The target is the NIF system FeS cluster assembly NifU C-terminal domain-containing protein.

Target sequence: MNAPASSRTSSHDARAQRLERIREVVDARVRPDLNADGGDVEVVGIDEDDIVQIRLLGACQGCVSSVHTTTMLVEKAVKAEVPEVRFLEAIP

Starting antibody Fv, with the heavy and light chains each numbered sequentially: VH: QVQLQQSGPRLVRPSQTLSLTCAISGDSGALRKDPWSWIRQSPSRGLEWLGRTIHGSRWRNDYAVSVKSRITVNPDTSRNQFTLQLNSVTPEDTALYYCARFGGLGPDDAIWGQGTLVTVSS VL: QSALTQPASVSGSPGQSITISCTGTSSDVRDLDFVSWYQQHPDKAPKVLLYEVSKRASGVSSRFSGSKSGNTASLTISGLQAEDQADYHCSSPGSDDYAVFGGGTKLTVL

A model of the two together, with the target as the first chain:
């Protein structure tokens, strides 16, 4: 009953580790700039295809141009540190 | 290597629906992995992004303001393809239509289909 | 009129450098951090050259470079060659649309 070590370190665990790194990047490199403009961001999750869901908060909510541009800025910062990420999407 | 092959009619009458299909080969899971777009090109307006389908937490579509009331883009994971439907066409919709993997920010190799010239004429 | 303005045409001689501009002219496109550049030869689909202003797509010659200043992005082609004769398009995210394209620039190599 010796399952390979990779089956014990599930893809869920690897995604959770990537998500933690993503949160660290957002906290360090993105959130301060968003907070300065009255906005905020929540990193909601990462799926099995390495697509990251974020939620934009405060001044960034509900404005299509703001959502577009802010999502792209977050994505640029995240991909610089976590190249495994495929892209980000903003969710309500 | 992912490749895109377009199909659909080349002549559509005014007021009808323009329908095009983009088949994806080389990766059976590709449709869920990237944004997939339709873009058209005409002499009068150049390149125009029309819309996309994207799989994230659920399927979502984004459409250009200029066609939002008339456009539908549908993914079909069972056939590894996605479609364009543009309703109520006029001669102003005459253009060369492309499907593409398009809209990401990363080190994308944007991949375009071969193009389909659609003429809207009576 | 596109929210991204490009010159209609530019020309240059072999071996020279040329620059094609792409200017955001409305509230729809103000931040050009995500500009992409496409090359299009006659009867061919556009091919991505650059993305995120200055990053080269795979297989693209280092003769192609990109930059931005203010609301203007620029594509520079150094060591101009006959095969560079093509149409060049810029694109950027818009305020409402996921992507907006410039009107295109026809490059003639003399």
């Amino acid at each position: 009953m010796n399952a390979p070590a990779s089956s014990r370190t599930s893809s869920h665990d690897a995604r959770a580790q990537r998500l933690e790194r993503i949160r660290e990047v957002v906290d360090a490199r993105v959130r301060p700039d968003l907070n300065a403009d009255g906005g905020d961001v929540e990193v909601v999750g990462i799926d099995e295809d390495d697509i990251v869901q974020i939620r934009l908060l405060g001044a960034c909510q509900g404005c299509v141009s703001s959502v577009h541009t802010t999502t792209m800025l977050v994505e640029k910062a995240v991909k610089a540190e976590v190249p495994e990420v495929r892209f980000l999407e903003a969710i309500p | 290597q992912v490749q895109l092959q377009q199909s659909g009619p080349r002549l559509v009458r005014p007021s009808q629906t323009l329908s095009l299909t983009c088949a994806i080969s080389g990766d059976s899971g590709a449709l869920r992995k990237d944004p997939w777009s339709w873009i058209r090109q005409s002499p009068s307006r150049g390149l125009e992004w029309l819309g996309r389908t994207i799989h994230g937490s659920r399927w979502r579509n984004d459409y250009a303001v200029s066609v939002k009331s008339r456009i539908t883009v549908n993914p079909d994971t069972s056939r590894n393809q996605f479609t364009l439907q543009l309703n109520s066409v006029t001669p102003e919709d005459t253009a060369l239509y492309y499907c593409a993997r398009f809209g990401g920010l990363g080190p994308d190799d944007a991949i375009w289909g071969q193009g389909t010239l659609v003429t809207v004429s009576s | 009129q596109s929210a991204l303005t490009q010159p209609a045409s530019v020309s240059g001689s072999p071996g020279q450098s040329i620059t094609i501009s792409c200017t955001g002219t409305s509230s729809d496109v103000r931040d050009l951090d995500f500009v992409s550049w496409y090359q299009q030869h006659p009867d061919k689909a556009p091919k991505v050259l650059l993305y995120e202003v200055s990053k080269r797509a795979s297989g693209v010659s280092s003769r192609f470079s990109g930059s931005k200043s203010g609301n203007t992005a620029s594509l520079t082609i150094s060591g101009l060659q006959a095969e560079d004769q093509a149409d060049y398009h810029c694109s950027s995210p818009g305020s409402d649309d996921y992507a907006v394209f410039g009107g295109g620039t026809k490059l003639t190599v003399l």

Every structure and outcome here comes from computational prediction, with no laboratory measurement behind it.

## Design 1

The starting Fv, the first baseline, receives glycine in place of light Phe34, a CDR-L1 residue that rests against target Met72, Leu73 and Lys76. Predicted binding is weaker, and the baseline stands. The variant has no reliable pose, but removing the ring probably uncovers a largely hydrophobic patch on the target helix.

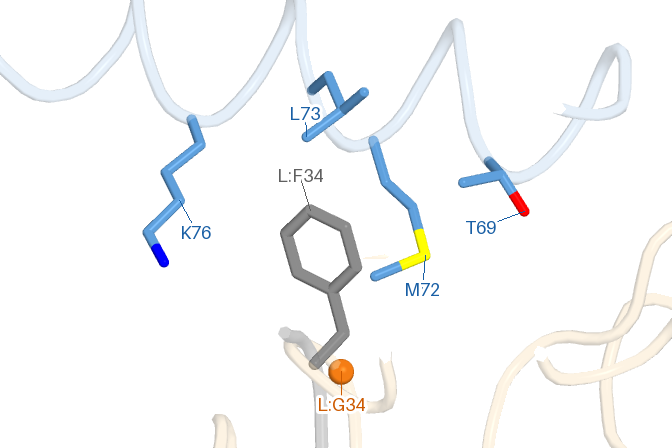
Glycine (orange) in place of light Phe34 (gray), with target Thr69, Met72, Leu73 and Lys76 (blue). In every panel, a dashed line is a polar contact in that particular model; the description keeps to bonds found in a majority of the models.

## Design 2

Tyrosine in place of light Phe34 is paired with leucine in place of heavy Arg32, which only grazes target Asp49, Ile51 and Arg86 from CDR-H1. The pair comes out behind in the prediction, with an uncertain pose. The added hydroxyl may suit the Met72 and Leu73 patch poorly, although either mutation could be responsible.

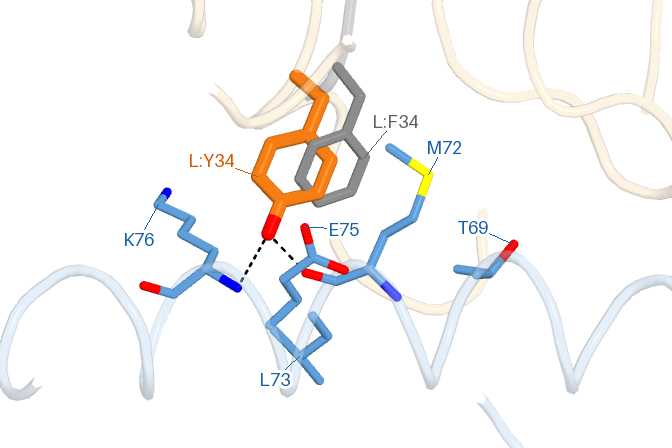
Tyrosine in place of light Phe34, with target Thr69, Met72, Leu73, Glu75 and Lys76.

## Design 3

This design has aspartate in place of heavy Pro35 (CDR-H1) and valine in place of light Tyr98 (CDR-L3). The proline lies against target Phe87 and the tyrosine against target His68. Predicted affinity falls. The new contacts cannot be assigned, but a charge beside Phe87 and the loss of a ring beside His68 are both plausible costs.

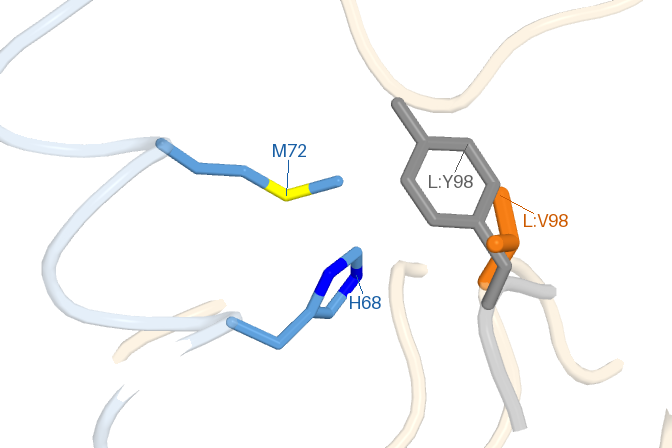
Valine in place of light Tyr98, with target His68 and Met72.

## Design 4

Lysine in place of light Phe34 accompanies isoleucine in place of light Asp97, a CDR-L3 residue whose backbone hydrogen-bonds to target His68. The combination is computed to be unfavorable and yields no dependable pose. Lysine would bring positive charge near target Lys76 while giving up aromatic packing, though its effect is not isolated.

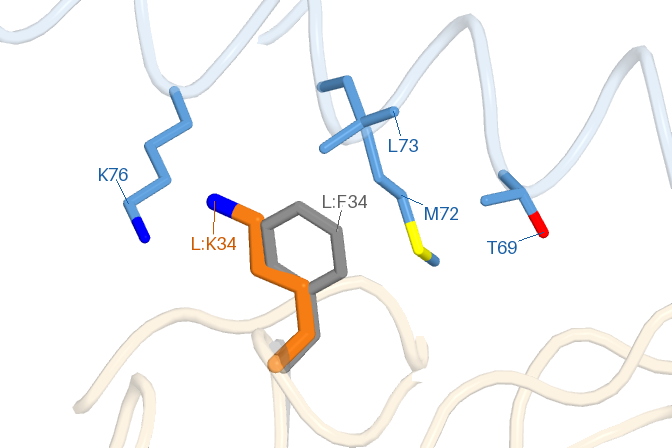
Lysine in place of light Phe34, overlaid on the baseline pose, with target Thr69, Met72, Leu73 and Lys76.

## Design 5

Two rings change, with tryptophan in place of light Phe34, over the helix patch, and histidine in place of light Tyr98, beside target His68. Predicted binding is weaker, so the starting Fv remains the baseline. The pose is unresolved, but the result suggests that aromatic character alone is insufficient at one or both sites.

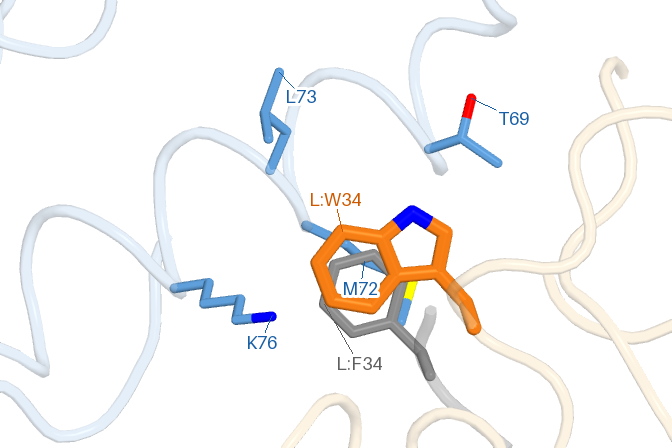
Tryptophan in place of light Phe34, with target Thr69, Met72, Leu73 and Lys76.

## Design 6

The mutations are tyrosine in place of heavy Ile54 (CDR-H2) and asparagine in place of heavy Leu105 (CDR-H3). The isoleucine contacts target Phe87, and the leucine contacts target Met72 and Glu75. Predicted affinity rises sharply, and both mutations enter the baseline.

Heavy Tyr54 reaches target Glu89 as well as Phe87, whereas heavy Asn105 only brushes Met72. Target Glu89 also gains a hydrogen bond from heavy Ser57 and packing from heavy Arg60, and light Glu52 meets target Lys76. The larger ring may seat CDR-H2 better against the strand bearing Glu89, but the two mutations cannot be credited separately.

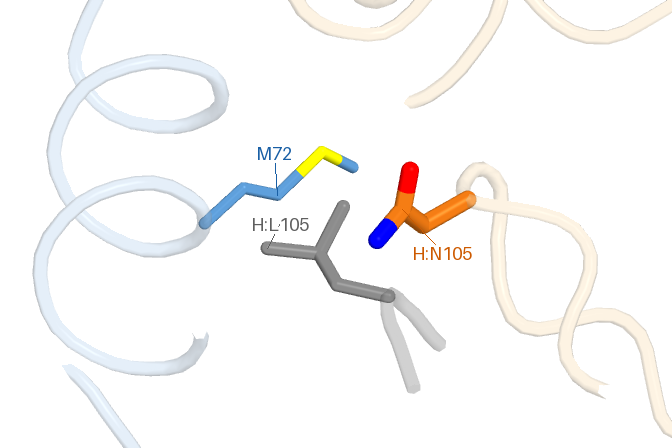
Asparagine in place of heavy Leu105, with the previous binder overlaid on the new pose beside target Met72.

## Design 7

Arginine is introduced in place of heavy Gly56, a CDR-H2 residue in marginal contact with target Asp47, Ile51, Gln53 and Glu89. The design comes out far behind in the prediction and cannot be placed reliably. Although the nearby carboxylates could complement arginine, the site probably lacks room for it, or the loop needs the backbone flexibility of glycine.

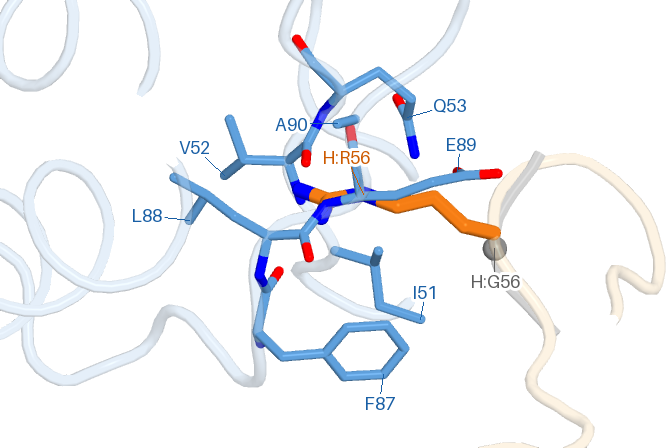
Arginine in place of heavy Gly56, overlaid on the baseline pose, with target residues including Ile51, Gln53, Phe87 and Glu89.

## Design 8

CDR-H2 takes phenylalanine in place of heavy His55 and histidine in place of heavy Ser57. His55 lightly touches target Ile51 and Phe87, while Ser57 hydrogen-bonds to target Glu89 through both backbone and side chain. Predicted binding is much weaker. With no trustworthy pose, disruption of the serine's bonds is a reasonable but unconfirmed explanation.

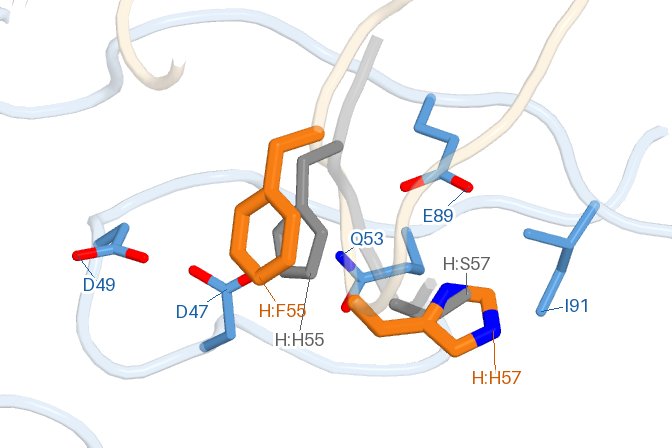
Histidine in place of heavy Ser57 and phenylalanine in place of heavy His55, with target Asp47, Asp49, Gln53, Glu89 and Ile91.

## Design 9

Valine in place of heavy Lys33 (CDR-H1) is combined with glutamine in place of light Phe34. The lysine lies along target Arg86 and makes a backbone hydrogen bond to it, and the phenylalanine now covers target Thr69 as well as Met72, Leu73 and Lys76. Predicted affinity falls steeply, leaving the pose uncertain. A polar amide probably substitutes poorly for the ring, and the valine may add to the loss.

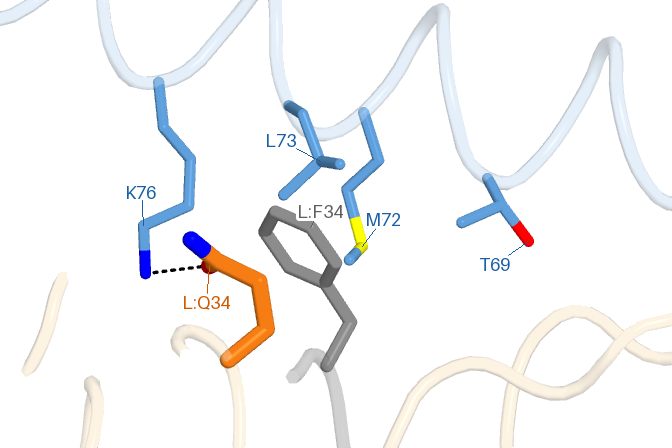
Glutamine in place of light Phe34, with target Thr69, Met72, Leu73 and Lys76.

## Design 10

This design carries asparagine in place of heavy His55, at the edge of target Ile51 and Phe87, and methionine in place of light Pro93, which meets target Met72 from CDR-L3. The pair is computed to be unfavorable.

Heavy Asn55 stays peripheral. Light Met93 spreads across target His68, Thr69 and Met72, but light Phe34 loses Thr69 and light Tyr98 loses Met72. The longer side chain may gain its contacts by displacing its neighbors.

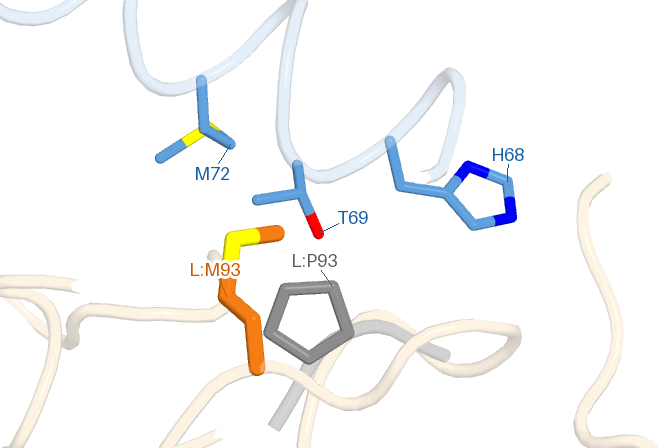
Methionine in place of light Pro93, with target His68, Thr69 and Met72.

## Design 11

Leucine in place of heavy Tyr54, which covers target Phe87 and Glu89, is tested with arginine in place of heavy Gly56, which skims the adjoining surface. Predicted binding is far weaker, and no clear pose emerges. The arginine alone has a large cost in design 7, so this result says little about leucine.

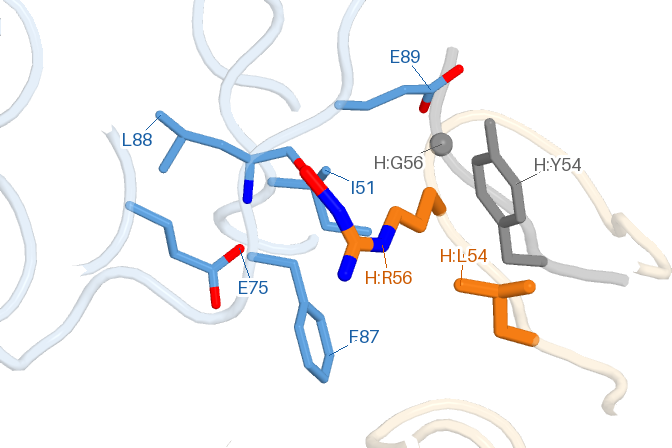
Arginine in place of heavy Gly56 and leucine in place of heavy Tyr54, with target Ile51, Glu75, Phe87, Leu88 and Glu89.

## Design 12

The single mutation is isoleucine in place of heavy Pro35, which sits against target Phe87. The design comes out ahead in the prediction and becomes the baseline.

Heavy Ile35 keeps the Phe87 contact. Meanwhile, light Phe34 loses target Thr69, light Tyr98 loses target Met72, and light Asp96 loses a backbone hydrogen bond to target His68. These changes do not explain the gain, though a branched aliphatic side chain may fit Phe87 better or free the loop from proline's constraint.

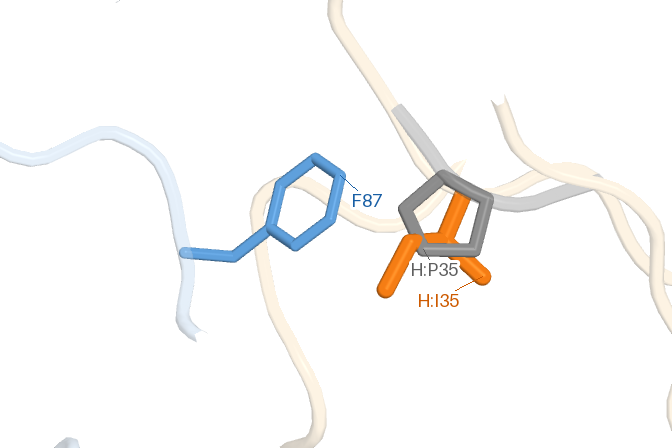
Isoleucine in place of heavy Pro35, with target Phe87.

## Design 13

Tryptophan in place of heavy Gly56 is joined by histidine in place of heavy Ser57. The glycine sits just within reach of target Asp47, Ile51, Gln53 and Glu89, and the serine hydrogen-bonds to Glu89. The change is computed to be strongly unfavorable. No pose is dependable, but the added bulk probably pushes CDR-H2 away from Glu89.

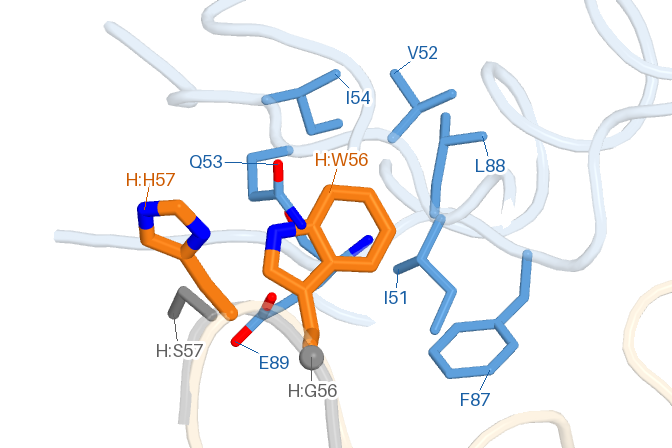
Tryptophan in place of heavy Gly56 and histidine in place of heavy Ser57, overlaid on the baseline pose, with target residues including Ile51, Gln53, Phe87 and Glu89.

## Design 14

This design has valine in place of heavy Gly106 (CDR-H3), which grazes target Glu75, and histidine in place of light Asp31 (CDR-L1), which has no consistent target contact. Predicted affinity rises, and both mutations are carried forward.

Heavy Val106 nestles against target Met72 and Glu75 and makes a backbone hydrogen bond to Glu75, while light His31 only skims target Thr69. Heavy Pro107 now reaches Met72, and light Asp28 contacts target Val64 and hydrogen-bonds to Ser65. A close approach of like charges between heavy Arg101 and target Arg86 disappears, as does the packing of light Glu52 against target Lys76. Fuller coverage of the helix is a likely benefit, although neither mutation is tested alone.

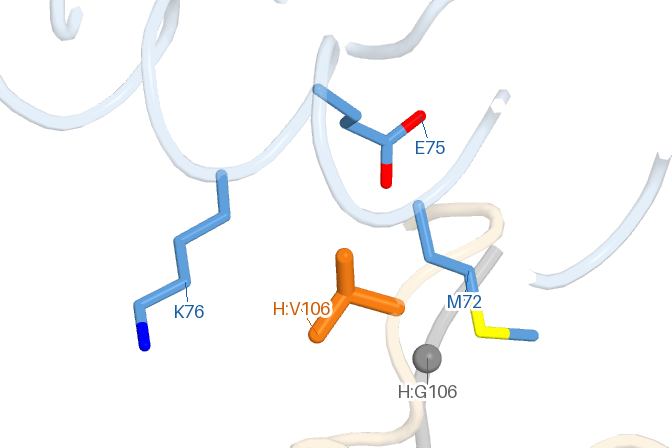
Valine in place of heavy Gly106, with target Met72, Glu75 and Lys76.

## Design 15

CDR-L3 takes isoleucine in place of light Asp96, whose backbone hydrogen-bonds to target His68 in the current baseline. The design comes out behind in the prediction.

Light Ile96 retains only a faint contact with His68. Heavy Val106 loses its hold on target Glu75, and heavy Pro107 leaves target Met72. These losses appear to outweigh new packing by heavy Tyr54, heavy Asn105 and light Glu52 against target Glu89, Met72 and Lys76, respectively.

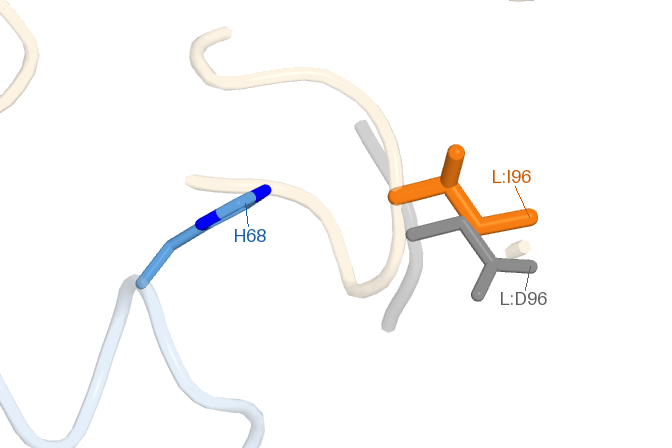
Isoleucine in place of light Asp96, with target His68.

## Design 16

Phenylalanine in place of heavy Ile35, which abuts target Phe87, is paired with tyrosine in place of heavy Gly56, which lightly touches target Asp47, Ile51 and Glu89. Predicted affinity falls sharply, and neither mutation is kept.

Heavy Phe35 still meets Phe87, and heavy Tyr56 lies against target Gln53 and Glu89, hydrogen-bonding to Gln53. However, heavy Ser57 loses its hydrogen bonds to Glu89, and heavy Pro107 loses target Met72. Bulk at heavy position 56 probably dislodges the serine, though the phenylalanine may share the cost.

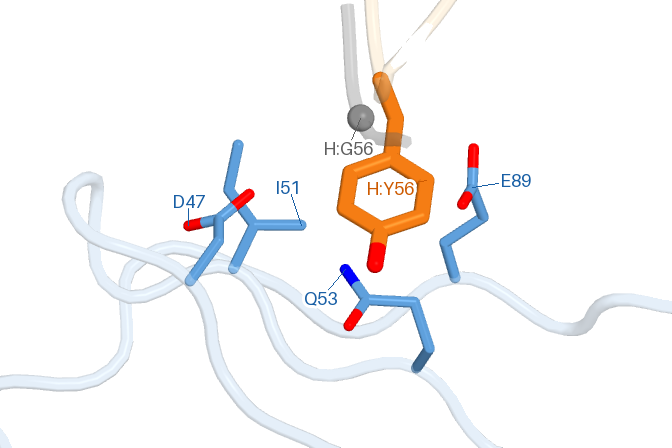
Tyrosine in place of heavy Gly56, with target Asp47, Ile51, Gln53 and Glu89.

## Final design and target preferences

Design 14 is the best overall, with far stronger predicted binding than the starting Fv and a confidently modelled interface. It carries heavy Ile35, Tyr54, Asn105 and Val106, together with light His31.

Final sequence: VH: QVQLQQSGPRLVRPSQTLSLTCAISGDSGALRKDIWSWIRQSPSRGLEWLGRTYHGSRWRNDYAVSVKSRITVNPDTSRNQFTLQLNSVTPEDTALYYCARFGGNVPDDAIWGQGTLVTVSS VL: QSALTQPASVSGSPGQSITISCTGTSSDVRHLDFVSWYQQHPDKAPKVLLYEVSKRASGVSSRFSGSKSGNTASLTISGLQAEDQADYHCSSPGSDDYAVFGGGTKLTVL

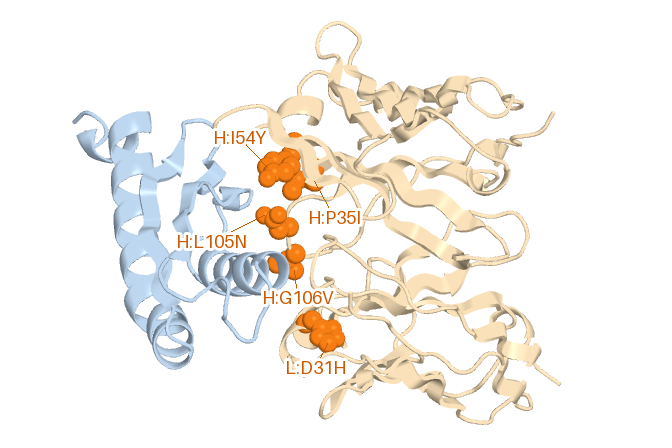
The final complex, with the target in pale blue, the binder in pale orange and the mutated side chains as orange spheres.

Around target Phe87 and Glu89, the predictions favor hydrophobic packing next to precise polar contacts. Aliphatic heavy Ile35 and aromatic heavy Tyr54 cover Phe87, heavy Ser57 hydrogen-bonds to Glu89, and heavy Arg60 forms a salt bridge with it. Heavy Lys33 rests against the neighboring target Arg86.

On the target helix, they favor nonpolar coverage of Met72 by light Phe34, Pro93 and Tyr98 and by heavy Val106 and Pro107. Polar contacts border this patch. In the final model, heavy Asn105 hydrogen-bonds to target Glu75 and the Leu88 backbone, light Glu52 pairs with target Lys76, light Asp28 bonds to target Ser65, and the light Asp96 backbone bonds to target His68.

The predictions most clearly disfavor bulky side chains in place of heavy Gly56. Every replacement of light Phe34 or heavy Ser57 also comes out behind, although only glycine in place of Phe34 is tested alone. Isoleucine in place of light Asp96 is likewise disfavored, as are larger side chains that add contacts while displacing established ones.